Interviewer: The target is a coiled coil domain-containing protein from Anaerolineae: MLNLNKQTIEAYQQKMRAQIKEMKAGMQMLEARAENTGADMRIQYQKNMNDWKSRIEEIEAKLNKLSGSSEDAWNDIRSGIDNTMNELQTSIQKAIDQLKN

The starting nanobody, numbered sequentially, is: QVQLVESGGGLVQTGDSLRLSCAASGRTFSDYGMGWFRQAPGKERELVAAISASGVFTYYADFAKGRFTISRDNAKNMLYLRMSSLKPEDTAVYYCAALRKFFAEGSEEFAEYWGQGTQVTVSS

The predicted pose of the binder on its target:
């Protein structure tokens, strides 16, 4: 069980922000490579990109709310962030694997 | 400077599993993507797997997919490669490397620092 304190919250926030930074870098690479694909593929990547950006914004907002949270609220917010991060990682990784160039 | 030291190699039998480790020291390990490469006698060195600096993304060569797993522990400055279902063709010297760029598929030209290598030998 994770005990709620300032250091624990800050460590989690730093970890998540580092992961978000890498996701954004992966998304920029995908956007650049998608410009060299056919129209149908480009449309699909743009739809994915919009969804990913929206989910990242949700995570960033939740990360900002972690300070001052009760122990129960902290665990719920963190679980939601973790789930969304895992879904994003899987979706972006799949797109990276599909471009393989 | 980053120093990389591999361990965990050895002689194993076909079908065995083996975990390689790479200990990093020096500059901040968490700033680098990392890769495992291998070189069999008479062959060019080839990428086995790569992992991004925070561990969010991974890449595997076709021969490694489904059999090998790359992972890292940034708190301990460690990189790992778990190899399962080993075959004689996996026999090689395995190297860990710190990468300037993670997304350069199959490109050892982005490796900035290398370990000394650890021998893996898979017998029939």
């Amino acid at each position: 069980m994770l005990n709620l304190n300032k250091q624990t919250i800050e460590a989690y926030q730093q970890k998540m922000r580092a992961q978000i930074k890498e996701m954004k870098a992966g998304m920029q690479m995908l956007e650049a490579r998608a410009e060299n694909t056919g129209a149908d593929m480009r449309i699909q990547y743009q739809k994915n990109m919009n969804d990913w950006k929206s989910r990242i914004e949700e995570i960033e907002a939740k990360l900002n709310k972690l300070s001052g949270s009760s122990e129960d609220a902290w665990n719920d917010i963190r679980s939601g962030i973790d789930n969304t991060m895992n879904e994003l990682q899987t979706s972006i990784q799949k797109a990276i694997d599909q471009l393989k160039n | 400077q980053v120093q990389l030291v591999e361990s965990g190699g050895g002689l194993v039998q076909t079908g065995d599993s083996l975990r390689l480790s790479c200990a990093a020291s020096g500059r901040t390990f968490s700033d680098y993507g990392m890769g495992w490469f291998r070189q069999a006698p008479g062959k060019e060195r080839e990428l086995v797997a790569a992992i991004s600096a925070s561990g969010v993304f991974t890449y595997y060569a076709d021969f490694a997919k489904g059999r090998f797993t790359i992972s890292r522990d940034n708190a301990k400055n460690m990189l790992y490669l778990r190899m399962s279902s080993l075959k004689p063709e996996d026999t090689a010297v395995y190297y860990c490397a710190a990468l300037r760029k993670f997304f350069a598929e199959g490109s050892e030209e982005f490796a900035e620092y290398w370990g000394q290598g650890t021998q893996v030998t898979v017998s029939s």

Designer: All structures and effects on binding here come from a model, with nothing measured.

Interviewer: What does A53R do in the nanobody's CDR2 loop?

Designer: Computed binding is essentially unchanged. Like alanine, arginine hydrogen-bonds to the target's Glu22 through its backbone, and its positive charge finds no partner. The starting design remains our template.

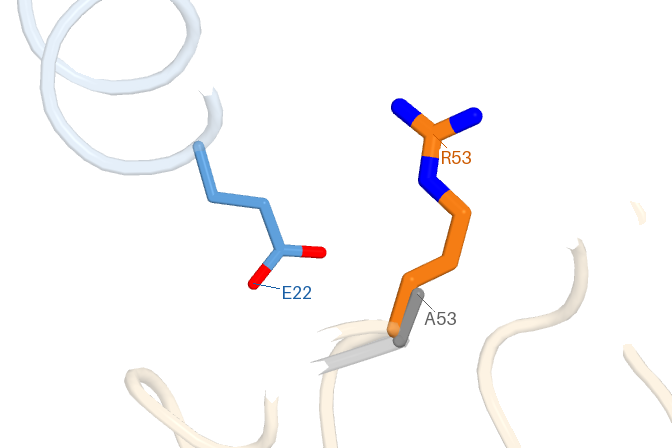
A53R beside Glu22, with the old side chain gray, the new one orange and target residues blue. Here and below, any dashes link polar atoms that lie close in one sampled model; the text goes by what most predictions agree on, which may be fewer bonds.

Interviewer: And V56I, in the same loop?

Designer: It is predicted to improve binding greatly and becomes the template. Isoleucine keeps valine's contacts with the target's Gln19 and Met23 and its backbone hydrogen bond to Gln89, while side-chain packing shifts from Gln89 to Glu22. The binder's Phe57 now reaches Gln89. The extra carbon probably fills the space between these helical residues better.

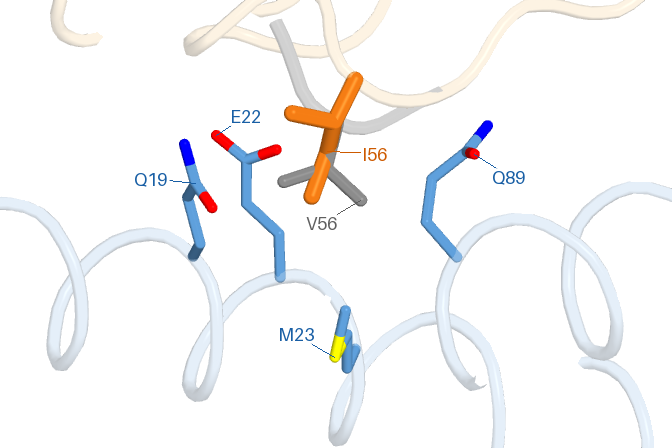
V56I with target residues Gln19, Glu22, Met23 and Gln89.

Interviewer: What about A104S, in CDR3?

Designer: The mutant ranks about level, so the template stays. Neither alanine nor serine touches the target steadily, leaving the added hydroxyl little to do.

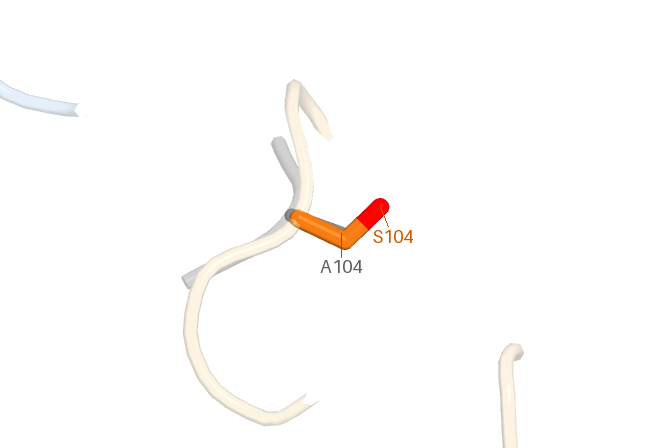
A104S, with no target residue close enough to draw.

Interviewer: Suppose I56Q and F57T come together?

Designer: Predicted binding is far weaker. In the template, Phe57 lies against the target's Glu22, Met23, Gln89, Ile92, Gln93 and Ile96. The mutant has no reliable pose. Making both side chains polar plausibly removes hydrophobic packing, though their effects can't be separated.

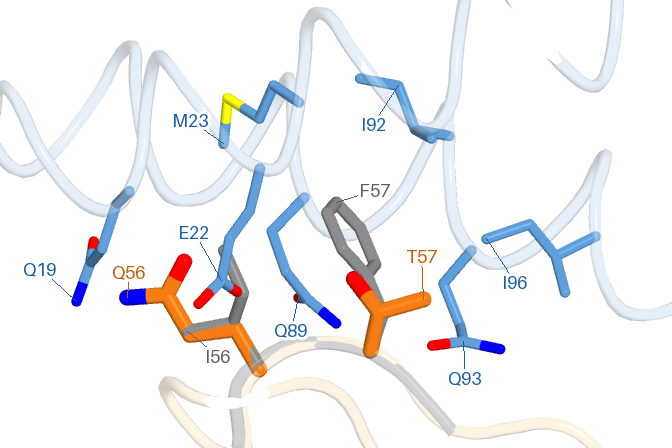
I56Q and F57T laid onto the template's pose, near target residues Met23, Gln89, Ile92 and Ile96.

Interviewer: How does F57W fare?

Designer: Computed binding goes down sharply. Tryptophan keeps most of phenylalanine's contacts and trades packing on the target's Glu22 for a hydrogen bond to its backbone. That hardly explains the drop; perhaps the larger ring fits poorly.

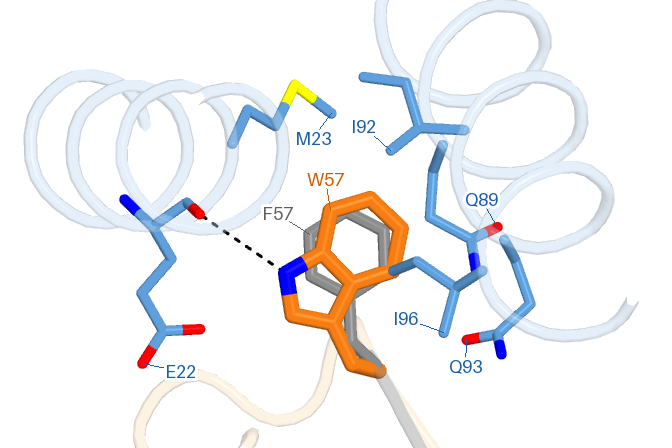
F57W among target residues Glu22, Met23, Ile92 and Ile96.

Interviewer: And its neighbor, with T58N?

Designer: The ranking barely moves, and the template stands. Threonine and asparagine both bond to the target's Gln93 through their backbone, which probably makes this swap easy to accommodate.

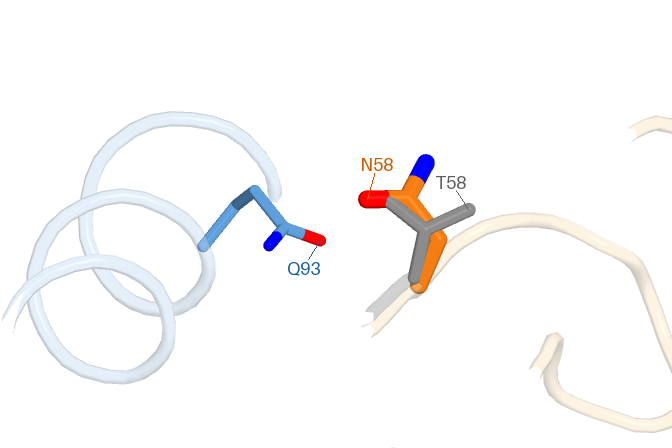
T58N beside the target's Gln93.

Interviewer: What happens with A104P and E105A in CDR3?

Designer: Predicted binding holds about steady, so neither is kept. Proline, like alanine, makes no lasting contact. Glu105 only grazes the target's Arg33, whereas Ala105 forms a backbone hydrogen bond to the target's Lys100, without evident benefit.

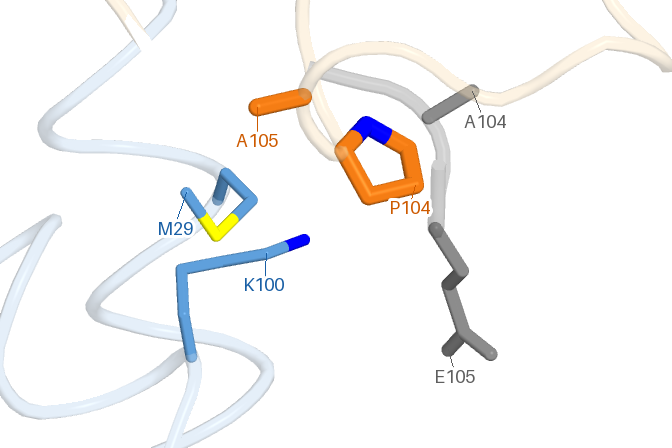
A104P and E105A near target residues Met29 and Lys100, with the old binder laid onto the new pose.

Interviewer: What about S54T in CDR2 with K101D in CDR3?

Designer: This mutant ranks higher, and both mutations enter the template. Threonine keeps serine's backbone and side-chain hydrogen bonds to the target's Glu22 and adds packing against Ala18, Gln19 and Glu22, plausibly through its methyl group. Binder position 101 reverses charge but has no steady contact either way. The framework's Lys65 also gains a hydrogen bond to the target's Asn101. Neither mutation can be credited alone.

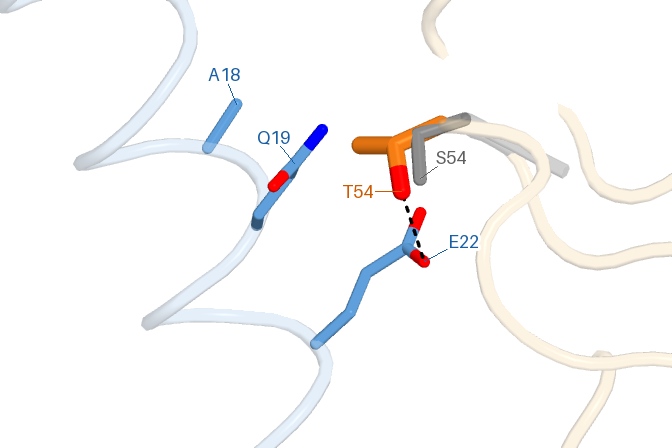
S54T with target residues Ala18, Gln19 and Glu22.

Interviewer: How about I56M with F57R?

Designer: The pair is predicted to impair binding severely. The template's Ile56 and Phe57 both rest on the target's Met23, but the mutant cannot be placed with confidence. Arginine may put a charge on a greasy patch, and flexible methionine may fit less snugly.

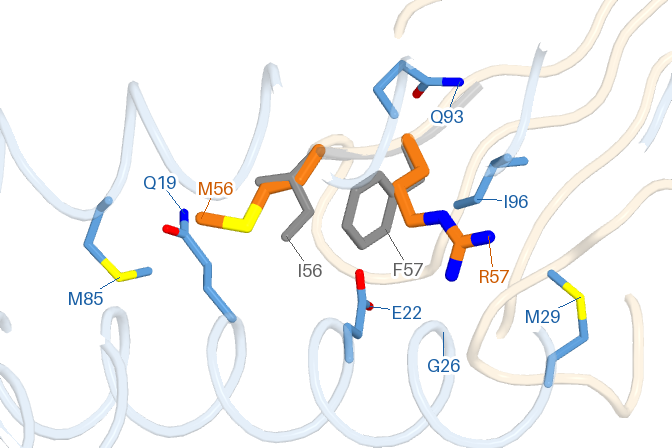
I56M and F57R laid onto the template's pose, near target residues Gln19, Glu22, Gln93 and Ile96.

Interviewer: And F57P by itself?

Designer: It ranks far lower, and the model finds no dependable pose. Proline lacks the broad ring that covers the target's Met23, Ile92 and Ile96, and it may also distort the loop.

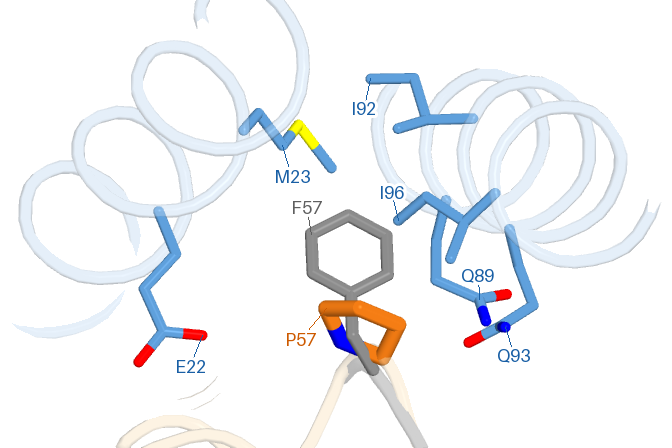
F57P laid onto the template's pose, near target residues Met23, Ile92 and Ile96.

Interviewer: What do A104S and F110D do in CDR3?

Designer: Computed binding stays much the same, as does the template. Ala104 merely brushes the target's Arg33, and neither Ser104 nor either residue at 110 makes steady contact. The binder's Glu105 loses the salt bridge it has with Arg33 in this template, suggesting that bridge contributes little.

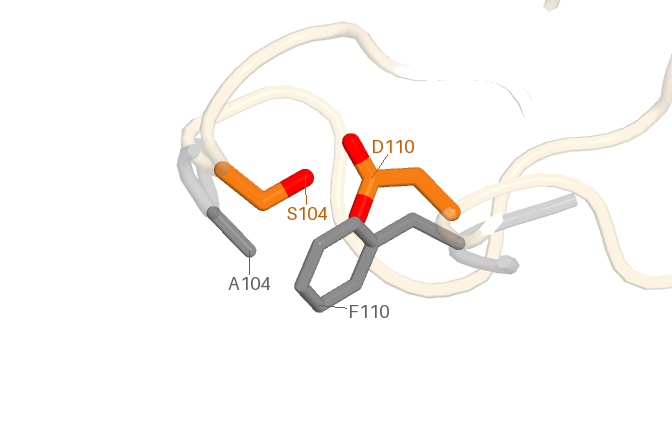
A104S and F110D, with no target residue within drawing range.

Interviewer: What about I56F?

Designer: Predicted binding is weaker. Phenylalanine keeps isoleucine's contacts with the target's Gln19 and Met23 and the backbone bond to Gln89, and adds packing on Met85 and Gln89. Despite touching more, a flat ring may suit this space less than a compact, branched chain.

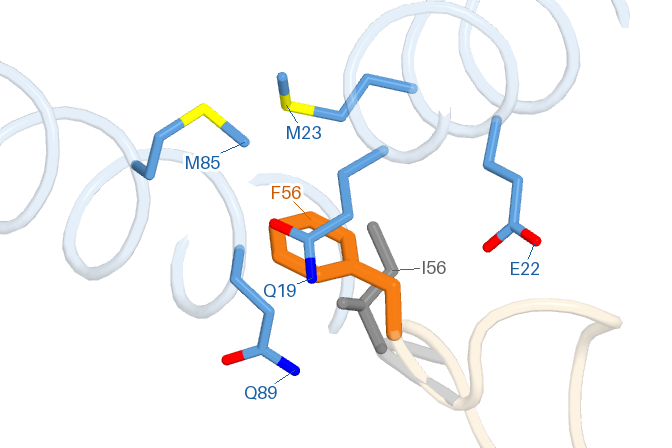
I56F with target residues Gln19, Met23, Met85 and Gln89.

Interviewer: And T58V combined with F103L?

Designer: Computed binding goes down a long way. Val58 preserves the backbone bond to the target's Gln93. In CDR3, however, Phe103 covers the target's Ala25, Gly26 and Met29, while leucine reaches only Ala25. The binder's Phe57 also loses contact with Gln89.

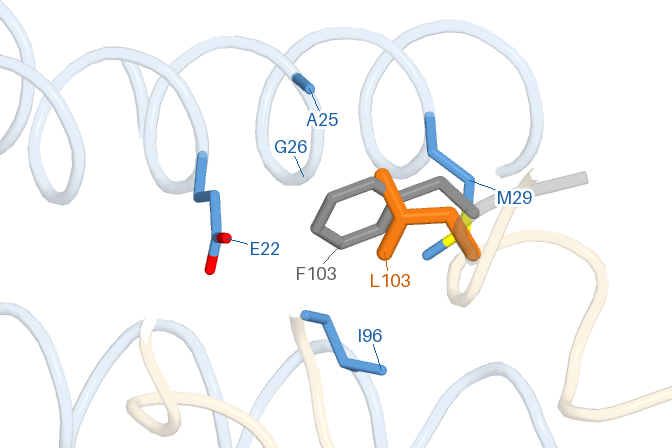
F103L near target residues Ala25, Gly26 and Met29.

Interviewer: What does F103L do alone?

Designer: It ranks lower, though less drastically than the pair. Leucine now touches the target's Gly26 and Met29 but loses Ala25. Alanine and glycine leave a shallow spot on a helix, which a ring probably covers better. The comparison suggests T58V adds a cost alongside leucine, despite its intact backbone bond.

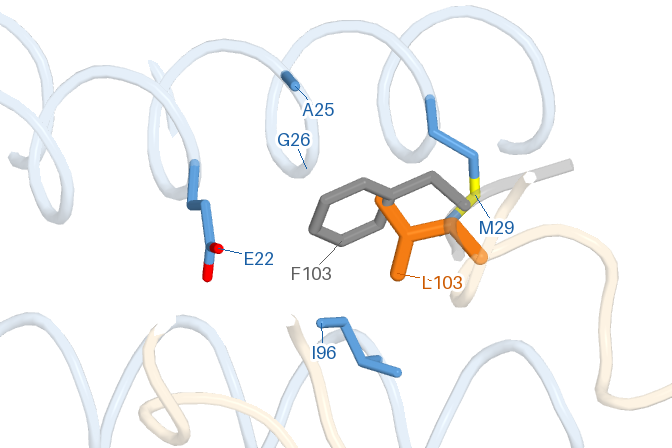
F103L alone, with target residues Ala25, Gly26 and Met29.

Interviewer: How does S52G with F57Y turn out, both in CDR2?

Designer: Predicted binding is much weaker. Glycine gives up serine's hydrogen bond to the target's Glu22. Tyrosine keeps phenylalanine's contacts except Gln89, but brings a hydroxyl to a partly hydrophobic site. Either could be responsible.

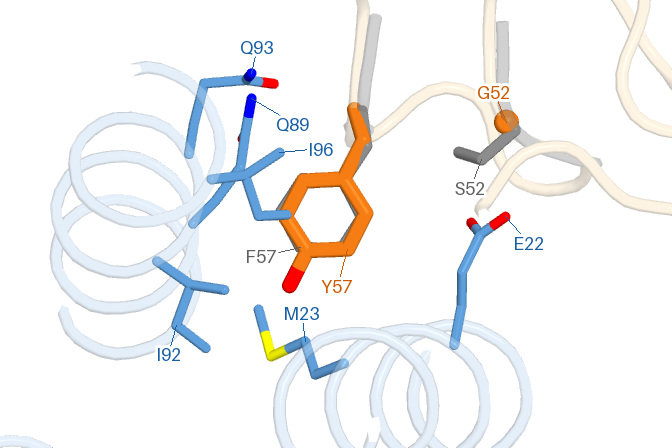
S52G and F57Y near target residues Glu22, Met23, Ile92 and Ile96.

Interviewer: And A53S with F57L?

Designer: These are predicted to impair binding. Serine adds a side-chain hydrogen bond to the target's Glu22, but leucine retains only Ile92 and Ile96 from phenylalanine's contacts. The lost packing likely outweighs the new bond.

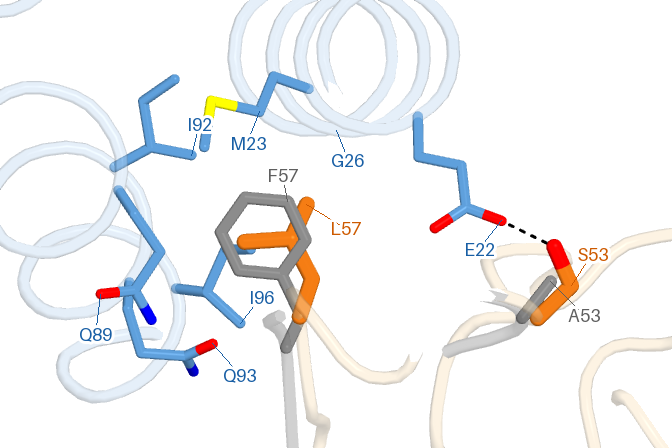
A53S and F57L with target residues Glu22, Met23, Ile92 and Ile96.

Interviewer: What about T54A with F103L?

Designer: The mutant ranks far lower. Alanine keeps threonine's packing and backbone bond but loses the side-chain hydrogen bond to the target's Glu22, while Leu103 touches only Ala25. Since F103L alone costs less, the hydroxyl at 54 probably matters.

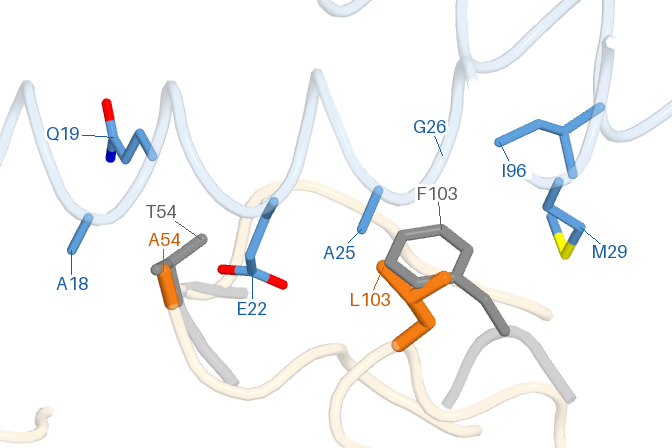
T54A and F103L with target residues Ala18, Glu22, Ala25 and Met29.

Interviewer: Which design comes out best overall?

Designer: The template carrying V56I, S54T and K101D, which ranks far above the start and has a confidently predicted interface: QVQLVESGGGLVQTGDSLRLSCAASGRTFSDYGMGWFRQAPGKERELVAAISATGIFTYYADFAKGRFTISRDNAKNMLYLRMSSLKPEDTAVYYCAALRDFFAEGSEEFAEYWGQGTQVTVSS

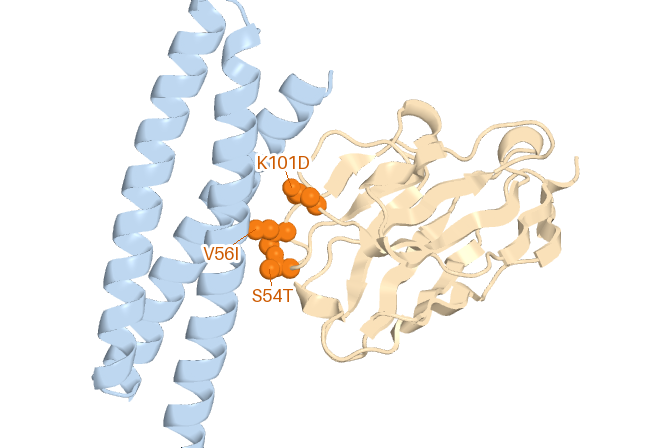
The final complex, target pale blue and binder pale orange, with side chains that differ from the start as orange spheres.

Interviewer: So what does this target want from a binder?

Designer: The predictions favor closely fitting hydrophobic side chains with hydrogen bonds around them, mostly from CDR2. They favor isoleucine at binder position 56, against the target's Gln19 and Met23, and phenylalanine at 57, across Met23, Ile92 and Ile96. CDR3 adds Phe103 over the target's Ala25, Gly26 and Met29. Small hydroxyl-bearing residues, Ser52 and Thr54, appear to suit the target's Glu22, while the backbone at 56 and 58 bonds to Gln89 and Gln93.

Binder positions 53 and 104 look tolerant, as do 105 and 110 in the pairs tried, and 58 accepts asparagine. The predictions argue against phenylalanine at 56, leucine at 103 and, less certainly, valine at 58 or losing the hydroxyls at 52 and 54. Above all, they favor keeping Phe57, since every mutant replacing it, alone or paired, ranks lower.